Client: The target is a DUF1878 domain-containing protein from Bacilli, possibly a single domain of it: MLRLKSEELITLLYHLSIMRKPFKKGIKKKHSKAEVKDFVATYQSILDKLEEVDQEAELHEINLENDEIELLRSFLPWYIGELEAEINEEQQQGLDILKTINHMLLIPA

The starting nanobody, numbered sequentially rather than by an antibody scheme, is: QVQLVESGGGLVQAGGSLRLSCAASGSRLPFLYMGWYRQAPGKQRELVAAIDIDGNIEYADSVKGRFTLSRDNAKNTVYLQMNSLKPEDTAVYYCNVDRVREYWGQGTQVTVSS

Folding the sequences together gives this model.
């Protein structure tokens, strides 16, 4: 169970959305066609769950499957590293939010 | 989910004008891309015009100077103003938007008679 404030949800949804195609392109270099299909489906399932939440709520509870959690645990540290290489003041709040979400994913339920 | 409502197609004489409209609903976040593709009989679907989240607009070379893409962010609507239409512009025009996934309209027929 991932619990996100509205700002955290919107930040995560935005960054996963912009990285949807780059993610697929990156994993095609290192994985079989069947594995790529599975990773893309898992990634898309995360996006769909984030978009489907009650937009009027202040706190969002997201029920991620184990493979979705593992995908995020792999994706976020890499992505945070990429963003740190290009950081500016306008992006710092978003970066801090992603680091908070990444920390949430490391804590056992 | 995202719903797309396309309008504005039809039959027009060469040299005429049409305005296509595509309204996207079902999301409060900005779309990454909104735009139009077209497919003529016997040809592959091709980009006509698209606008990204930053407002950058790309046009196909064949329509530059004649077509103008615009966006109304408050309505999540993209418009294609098509001026100086030619018979070669005859095609089915498809609205395309992208956010968490890619969405396509059903298409609207544009027919330009000589």

Consultant: All structures and binding outcomes here are computer predictions, not measurements.

Client: What does L32P do in the binder's CDR1?

Consultant: Leu32 has no identifiable partner, since the starting nanobody cannot be placed reliably on the target. The edit is computed to be unfavorable. Placement stays uncertain, so contacts offer no explanation.

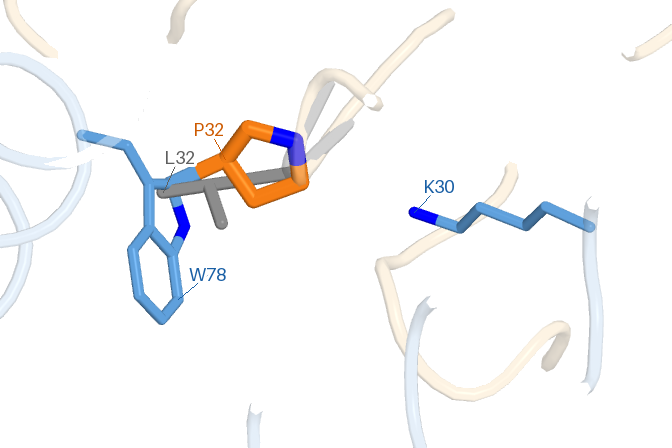
L32P near target Lys30 and Trp78, with the old binder overlaid on the new pose; old side chains are gray, new ones orange and target residues blue. These views use one predicted model apiece and draw its polar contacts as dashes; a bond that most other predictions lack is treated as absent in the text.

Client: What about G26R with S27D, in the same loop?

Consultant: Neither Gly26 nor Ser27 has a known contact. Computed binding goes down, and the two new charges bring no dependable pose.

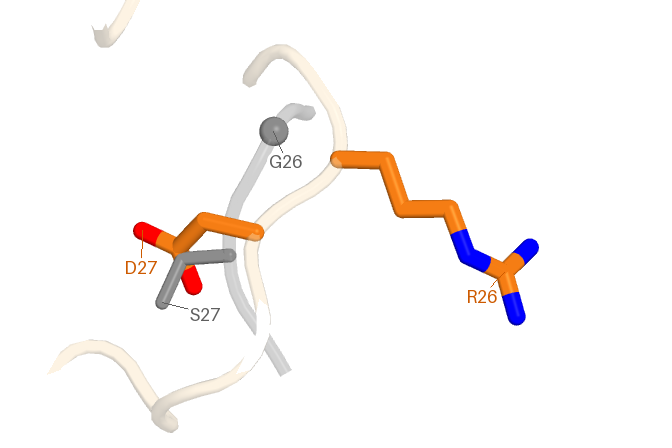
G26R and S27D, with no target residue close enough to draw.

Client: And S27N with R99K in CDR3?

Consultant: Arg99, like Ser27, has no assignable partner. The pair is expected to reduce affinity, for no visible structural reason. The starting sequence remains the incumbent.

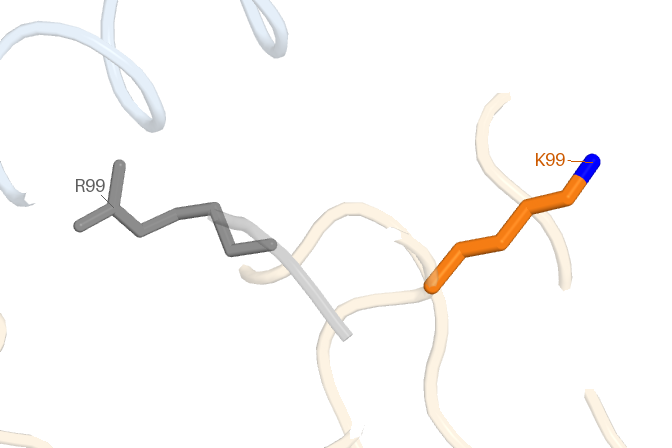
R99K, with no target residue close enough to draw.

Client: Suppose we combine Y33S in CDR1 with E102D in CDR3.

Consultant: Tyr33 and Glu102 have no established contacts either. Computed binding goes up, and this candidate becomes the incumbent. It adopts a defined pose, although neither Ser33 nor Asp102 touches the target consistently. The smaller side chains may let neighboring residues settle, but I cannot separate the two edits.

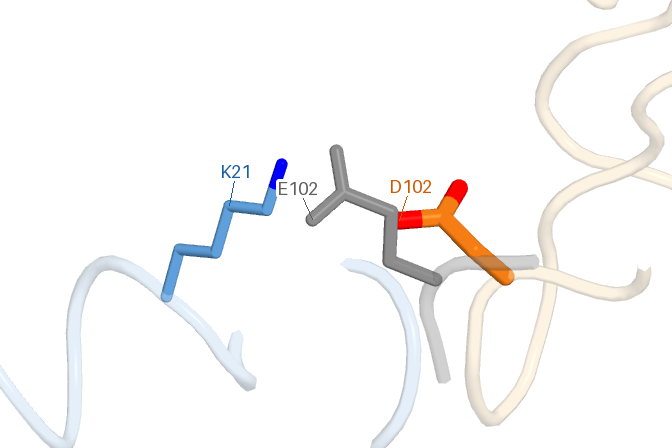
E102D beside target Lys21.

Client: From there, what do S27P and R101H do?

Consultant: Binder Ser27 hydrogen-bonds to target Gln55, while binder Arg101 rests against target Gln44 and forms a salt bridge with Asp48. The candidate is computed to be unfavorable. Its pose becomes uncertain, perhaps because proline lacks serine's hydrogen-bonding groups and histidine is short and mostly neutral.

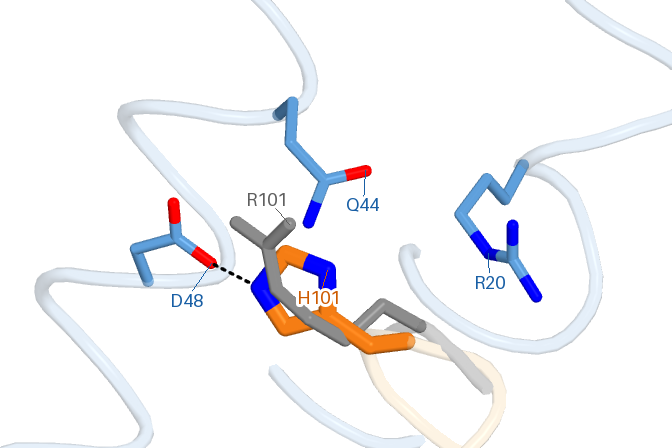
R101H with target Arg20, Gln44 and Asp48.

Client: How do L32F, R99L and R101E fare together?

Consultant: Binder Leu32 lies against target Tyr14, Ser17 and Ile18, and binder Arg99 and Arg101 pair with target Glu51 and Asp48, respectively. Computed binding goes down sharply, and no reliable pose remains. Removing both positive charges and placing a negative one near Asp48 is a plausible cause, though Phe32 may contribute.

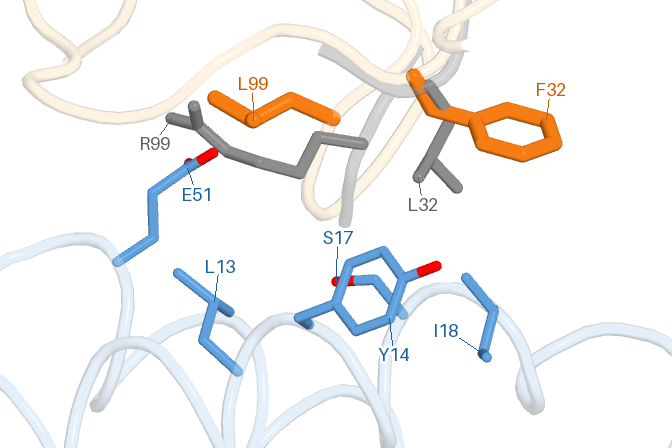
L32F and R99L on the earlier pose, with target Leu13, Tyr14, Ser17, Ile18 and Glu51.

Client: What about S27Y, R28T and R101Y?

Consultant: Binder Ser27 and the backbone of Arg28 both hydrogen-bond to target Gln55, and Arg101 bridges to target Asp48. This set is expected to reduce affinity greatly. The model cannot place it securely. Tyrosine cannot replace the salt bridge, and the CDR1 edits may also disturb the hold on Gln55.

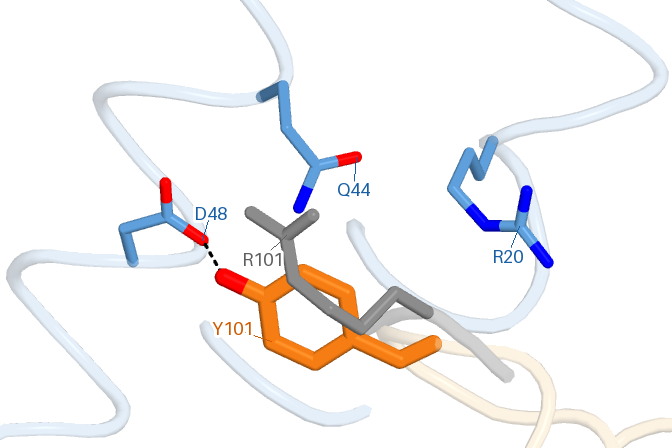
R101Y with target Arg20, Gln44 and Asp48.

Client: And G26K with L32Y?

Consultant: Binder Gly26 only grazes target Gln55, while Leu32 sits against the target helix bearing Tyr14 and Ile18. Computed binding goes down, with no clear docking. A ring may be too bulky at 32, or the loop may need glycine's flexibility at 26.

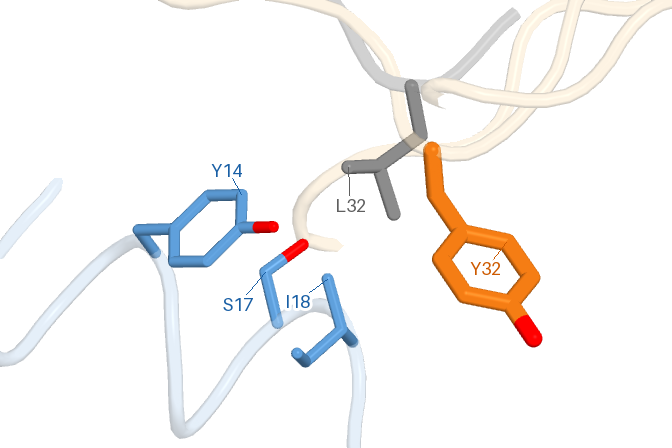
L32Y with target Tyr14, Ser17 and Ile18.

Client: What happens with S27D and R101I?

Consultant: These replace the binder's Ser27, bonded to target Gln55, and Arg101, paired with target Asp48. The combination is computed to be strongly unfavorable, and the pose is in doubt. Isoleucine offers an acidic partner neither charge nor hydrogen bonds, so I suspect that edit, without being able to isolate it.

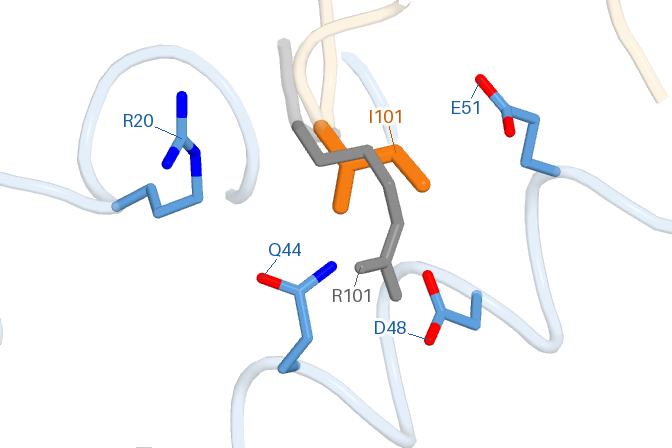
R101I on the earlier pose, with target Arg20, Gln44, Asp48 and Glu51.

Client: Consider R99S, V100L and Y103F, all in CDR3.

Consultant: All three old residues touch target Glu51, with Arg99 forming a salt bridge and Tyr103 a hydrogen bond. Val100 also contacts target Leu47, and its backbone bonds to target Arg20 and Gln44. Computed binding goes down steeply, leaving no trustworthy pose. Glu51 probably suffers from losing both a positive charge and a hydroxyl, and leucine may fit poorly too.

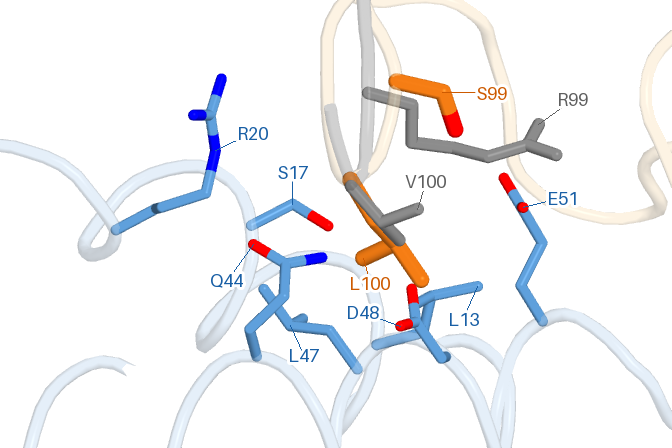
V100L and R99S on the earlier pose, with target residues including Arg20, Gln44, Leu47 and Glu51.

Client: What about G26P with R101Y?

Consultant: Binder Gly26 brushes target Gln55, and Arg101 meets target Gln44 and Asp48. A large reduction in affinity is expected, and placement is unresolved. The missing salt bridge is again a suspect, though proline could also distort CDR1.

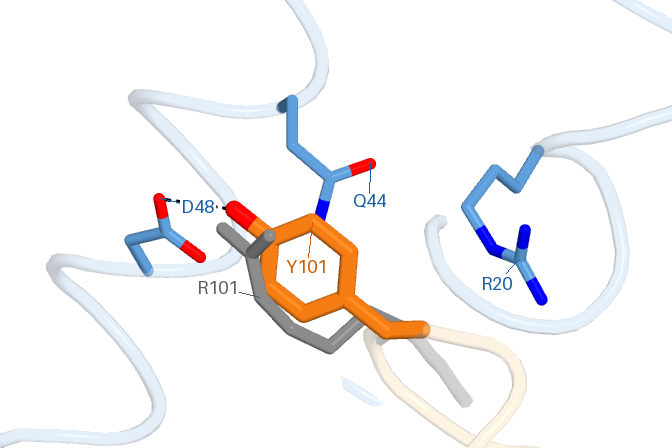
R101Y near target Arg20, Gln44 and Asp48.

Client: How about S27D and L29F, plus D54Y in CDR2?

Consultant: Binder Ser27 bonds to target Gln55, Leu29 touches target Ile10 and Gln55, and Asp54 has no stable partner. The trio is expected to enhance affinity greatly and becomes the incumbent.

Asp27 keeps the Gln55 bond. Phe29 retains leucine's contacts and adds target Leu9, Leu13 and Val53, while Tyr54 hydrogen-bonds to target Tyr14. The ring at 29 probably covers this hydrophobic patch more fully, but the credit belongs to the set.

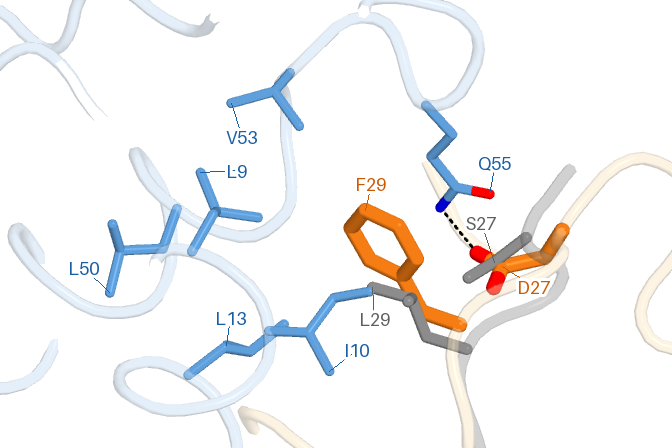
L29F and S27D with target Leu9, Ile10, Leu13, Leu50, Val53 and Gln55.

Client: On that incumbent, what do D27L, I53F and R101K do?

Consultant: Binder Asp27 bonds to target Gln55, Ile53 leans on target Tyr14, and Arg101 pairs with target Asp48. Computed binding goes down markedly, and the pose is no longer secure. Leucine's side chain cannot hydrogen-bond, phenylalanine adds bulk, and lysine keeps the charge but lacks arginine's reach and geometry. Any of these could matter.

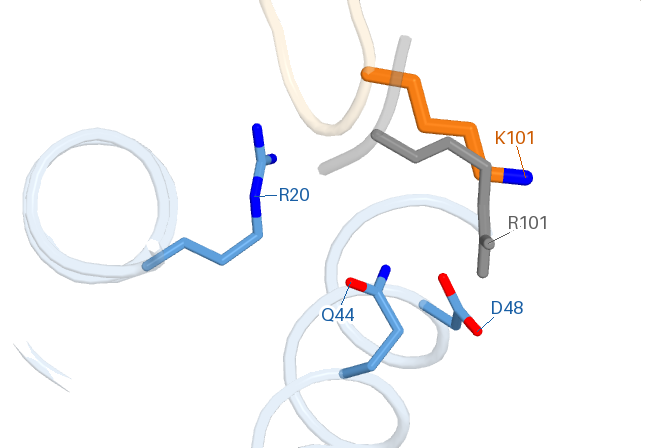
R101K with target Arg20, Gln44 and Asp48.

Client: And V100W alone?

Consultant: Binder Val100 nestles against target Leu47 and Glu51, its backbone bonded to target Arg20 and Gln44. The edit is computed to be highly unfavorable. No convincing pose survives, probably because tryptophan is too large to let that backbone approach.

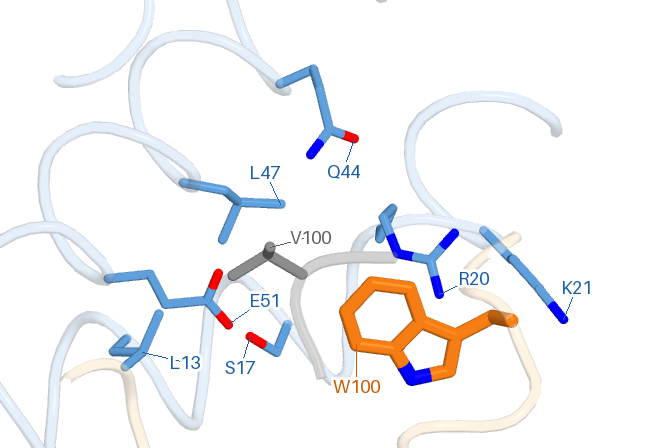
V100W on the earlier pose, with target residues including Arg20, Gln44, Leu47 and Glu51.

Client: What about V100L alone?

Consultant: It replaces the same valine beside target Leu47 and Glu51. This too is expected to reduce affinity greatly, with docking uncertain. Since one extra carbon is enough, the site seems to need valine's compact shape, branched close to the backbone, as well as its hydrophobicity.

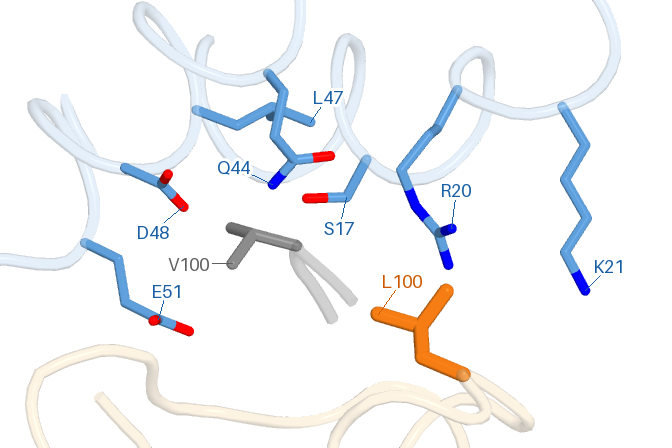
V100L on the earlier pose, with target residues including Arg20, Gln44, Leu47 and Glu51.

Client: What do D27L, F29I and Y103N give?

Consultant: Binder Asp27 bonds to target Gln55, Phe29 covers the patch around target Ile10, and Tyr103 both touches and hydrogen-bonds to target Glu51. Computed binding goes down a long way, and the arrangement becomes unreliable. Leucine is nonpolar, isoleucine covers less surface and asparagine may not reach Glu51, so three contacts could weaken at once.

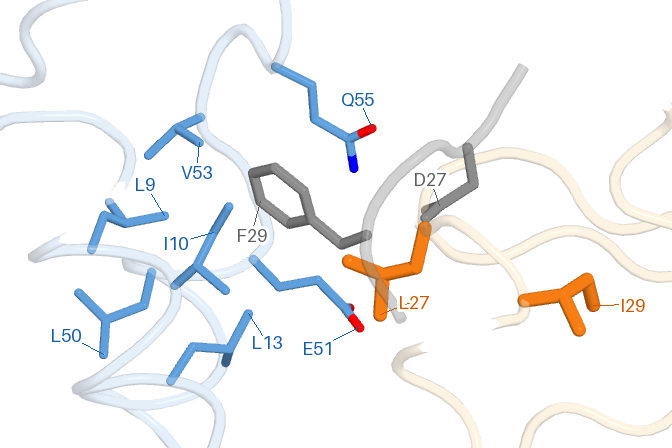
F29I and D27L on the earlier pose, with target residues including Leu9, Ile10, Leu13, Val53 and Gln55.

Client: What does L32P do in the current background?

Consultant: Binder Leu32 contacts target Tyr14, Ser17 and Ile18. Here the edit is computed to be favorable, and it joins the incumbent. Pro32 keeps Tyr14 and Ile18 but gives up Ser17. Elsewhere, binder Pro30 now touches target Ile10, and binder Arg99 reaches target Leu13.

A compact, rigid residue may seat the loops more closely. The same edit lowered computed binding in the starting sequence, so its benefit apparently depends on the edits accepted since.

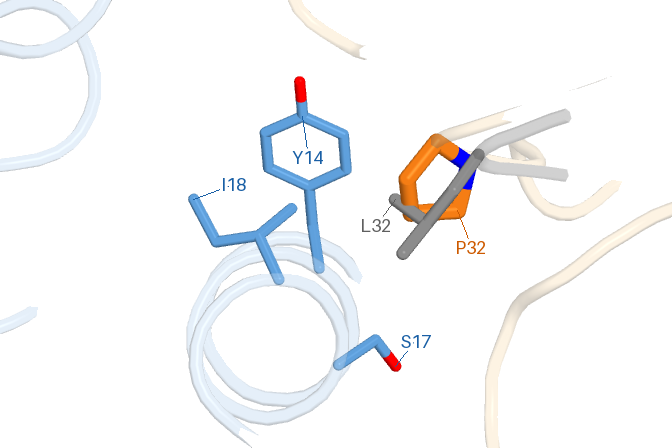
L32P with target Tyr14, Ser17 and Ile18.

Client: And R101Q on top of that?

Consultant: Binder Arg101 forms the salt bridge to target Asp48. The edit is expected to reduce affinity substantially. Gln101 merely skims target Arg20, and binder Pro32 and Tyr103 lose their packing against target Tyr14 and Glu51, respectively. This single edit suggests that the salt bridge steadies the wider interface.

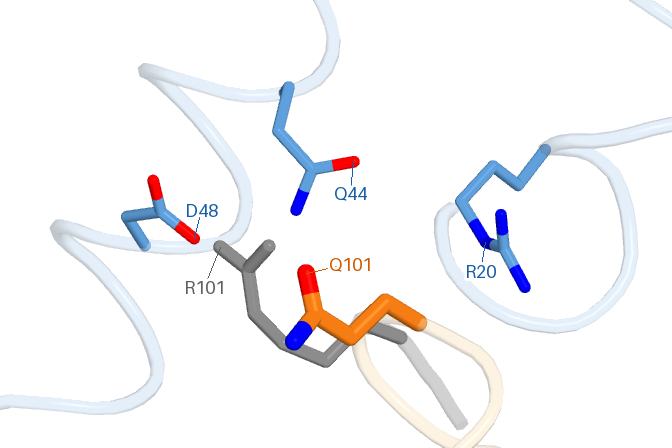
R101Q with target Arg20, Gln44 and Asp48.

Client: Which design comes out best overall?

Consultant: The one carrying S27D, L29F, L32P, Y33S, D54Y and E102D. Its computed binding is far above the start's, and its interface is predicted with confidence: QVQLVESGGGLVQAGGSLRLSCAASGDRFPFPSMGWYRQAPGKQRELVAAIDIYGNIEYADSVKGRFTLSRDNAKNTVYLQMNSLKPEDTAVYYCNVDRVRDYWGQGTQVTVSS

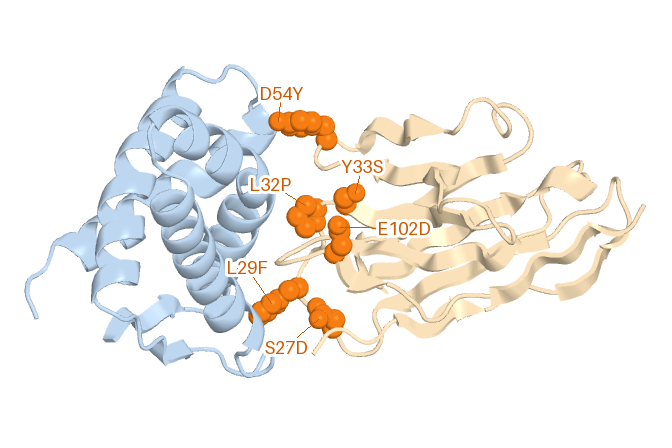
The final complex, with the target pale blue, the binder pale orange and side chains that differ from the start as orange spheres.

Client: So what does this target want from a binder?

Consultant: The predictions favor a CDR3 that complements the target's charges. Binder Arg101 pairs with target Asp48, Arg99 and Tyr103 engage target Glu51, and Asp98 pairs with target Arg20. Between them, compact Val100 sits against target Leu47 and bonds through its backbone to target Arg20 and Gln44.

In CDR1, they favor an aromatic Phe29 on the target's Leu9, Ile10, Leu13 and Val53, helped by Pro30. Polar Asp27 and the Arg28 backbone hold target Gln55, and Arg28 also pairs with target Glu56. Small, rigid Pro32 suits target Tyr14 and Ile18 once the other edits are present. In CDR2, Ile53 now meets target Ile18, and Tyr54 hydrogen-bonds to target Gln91.

The clearest things to avoid are enlarging Val100 and giving up Arg101, as single edits at both lower computed binding sharply. With less certainty, since these came only in combinations, the predictions also discourage aromatic rings at 32, nonpolar residues at 27, and stripping target Glu51 of its charged and hydroxyl partners.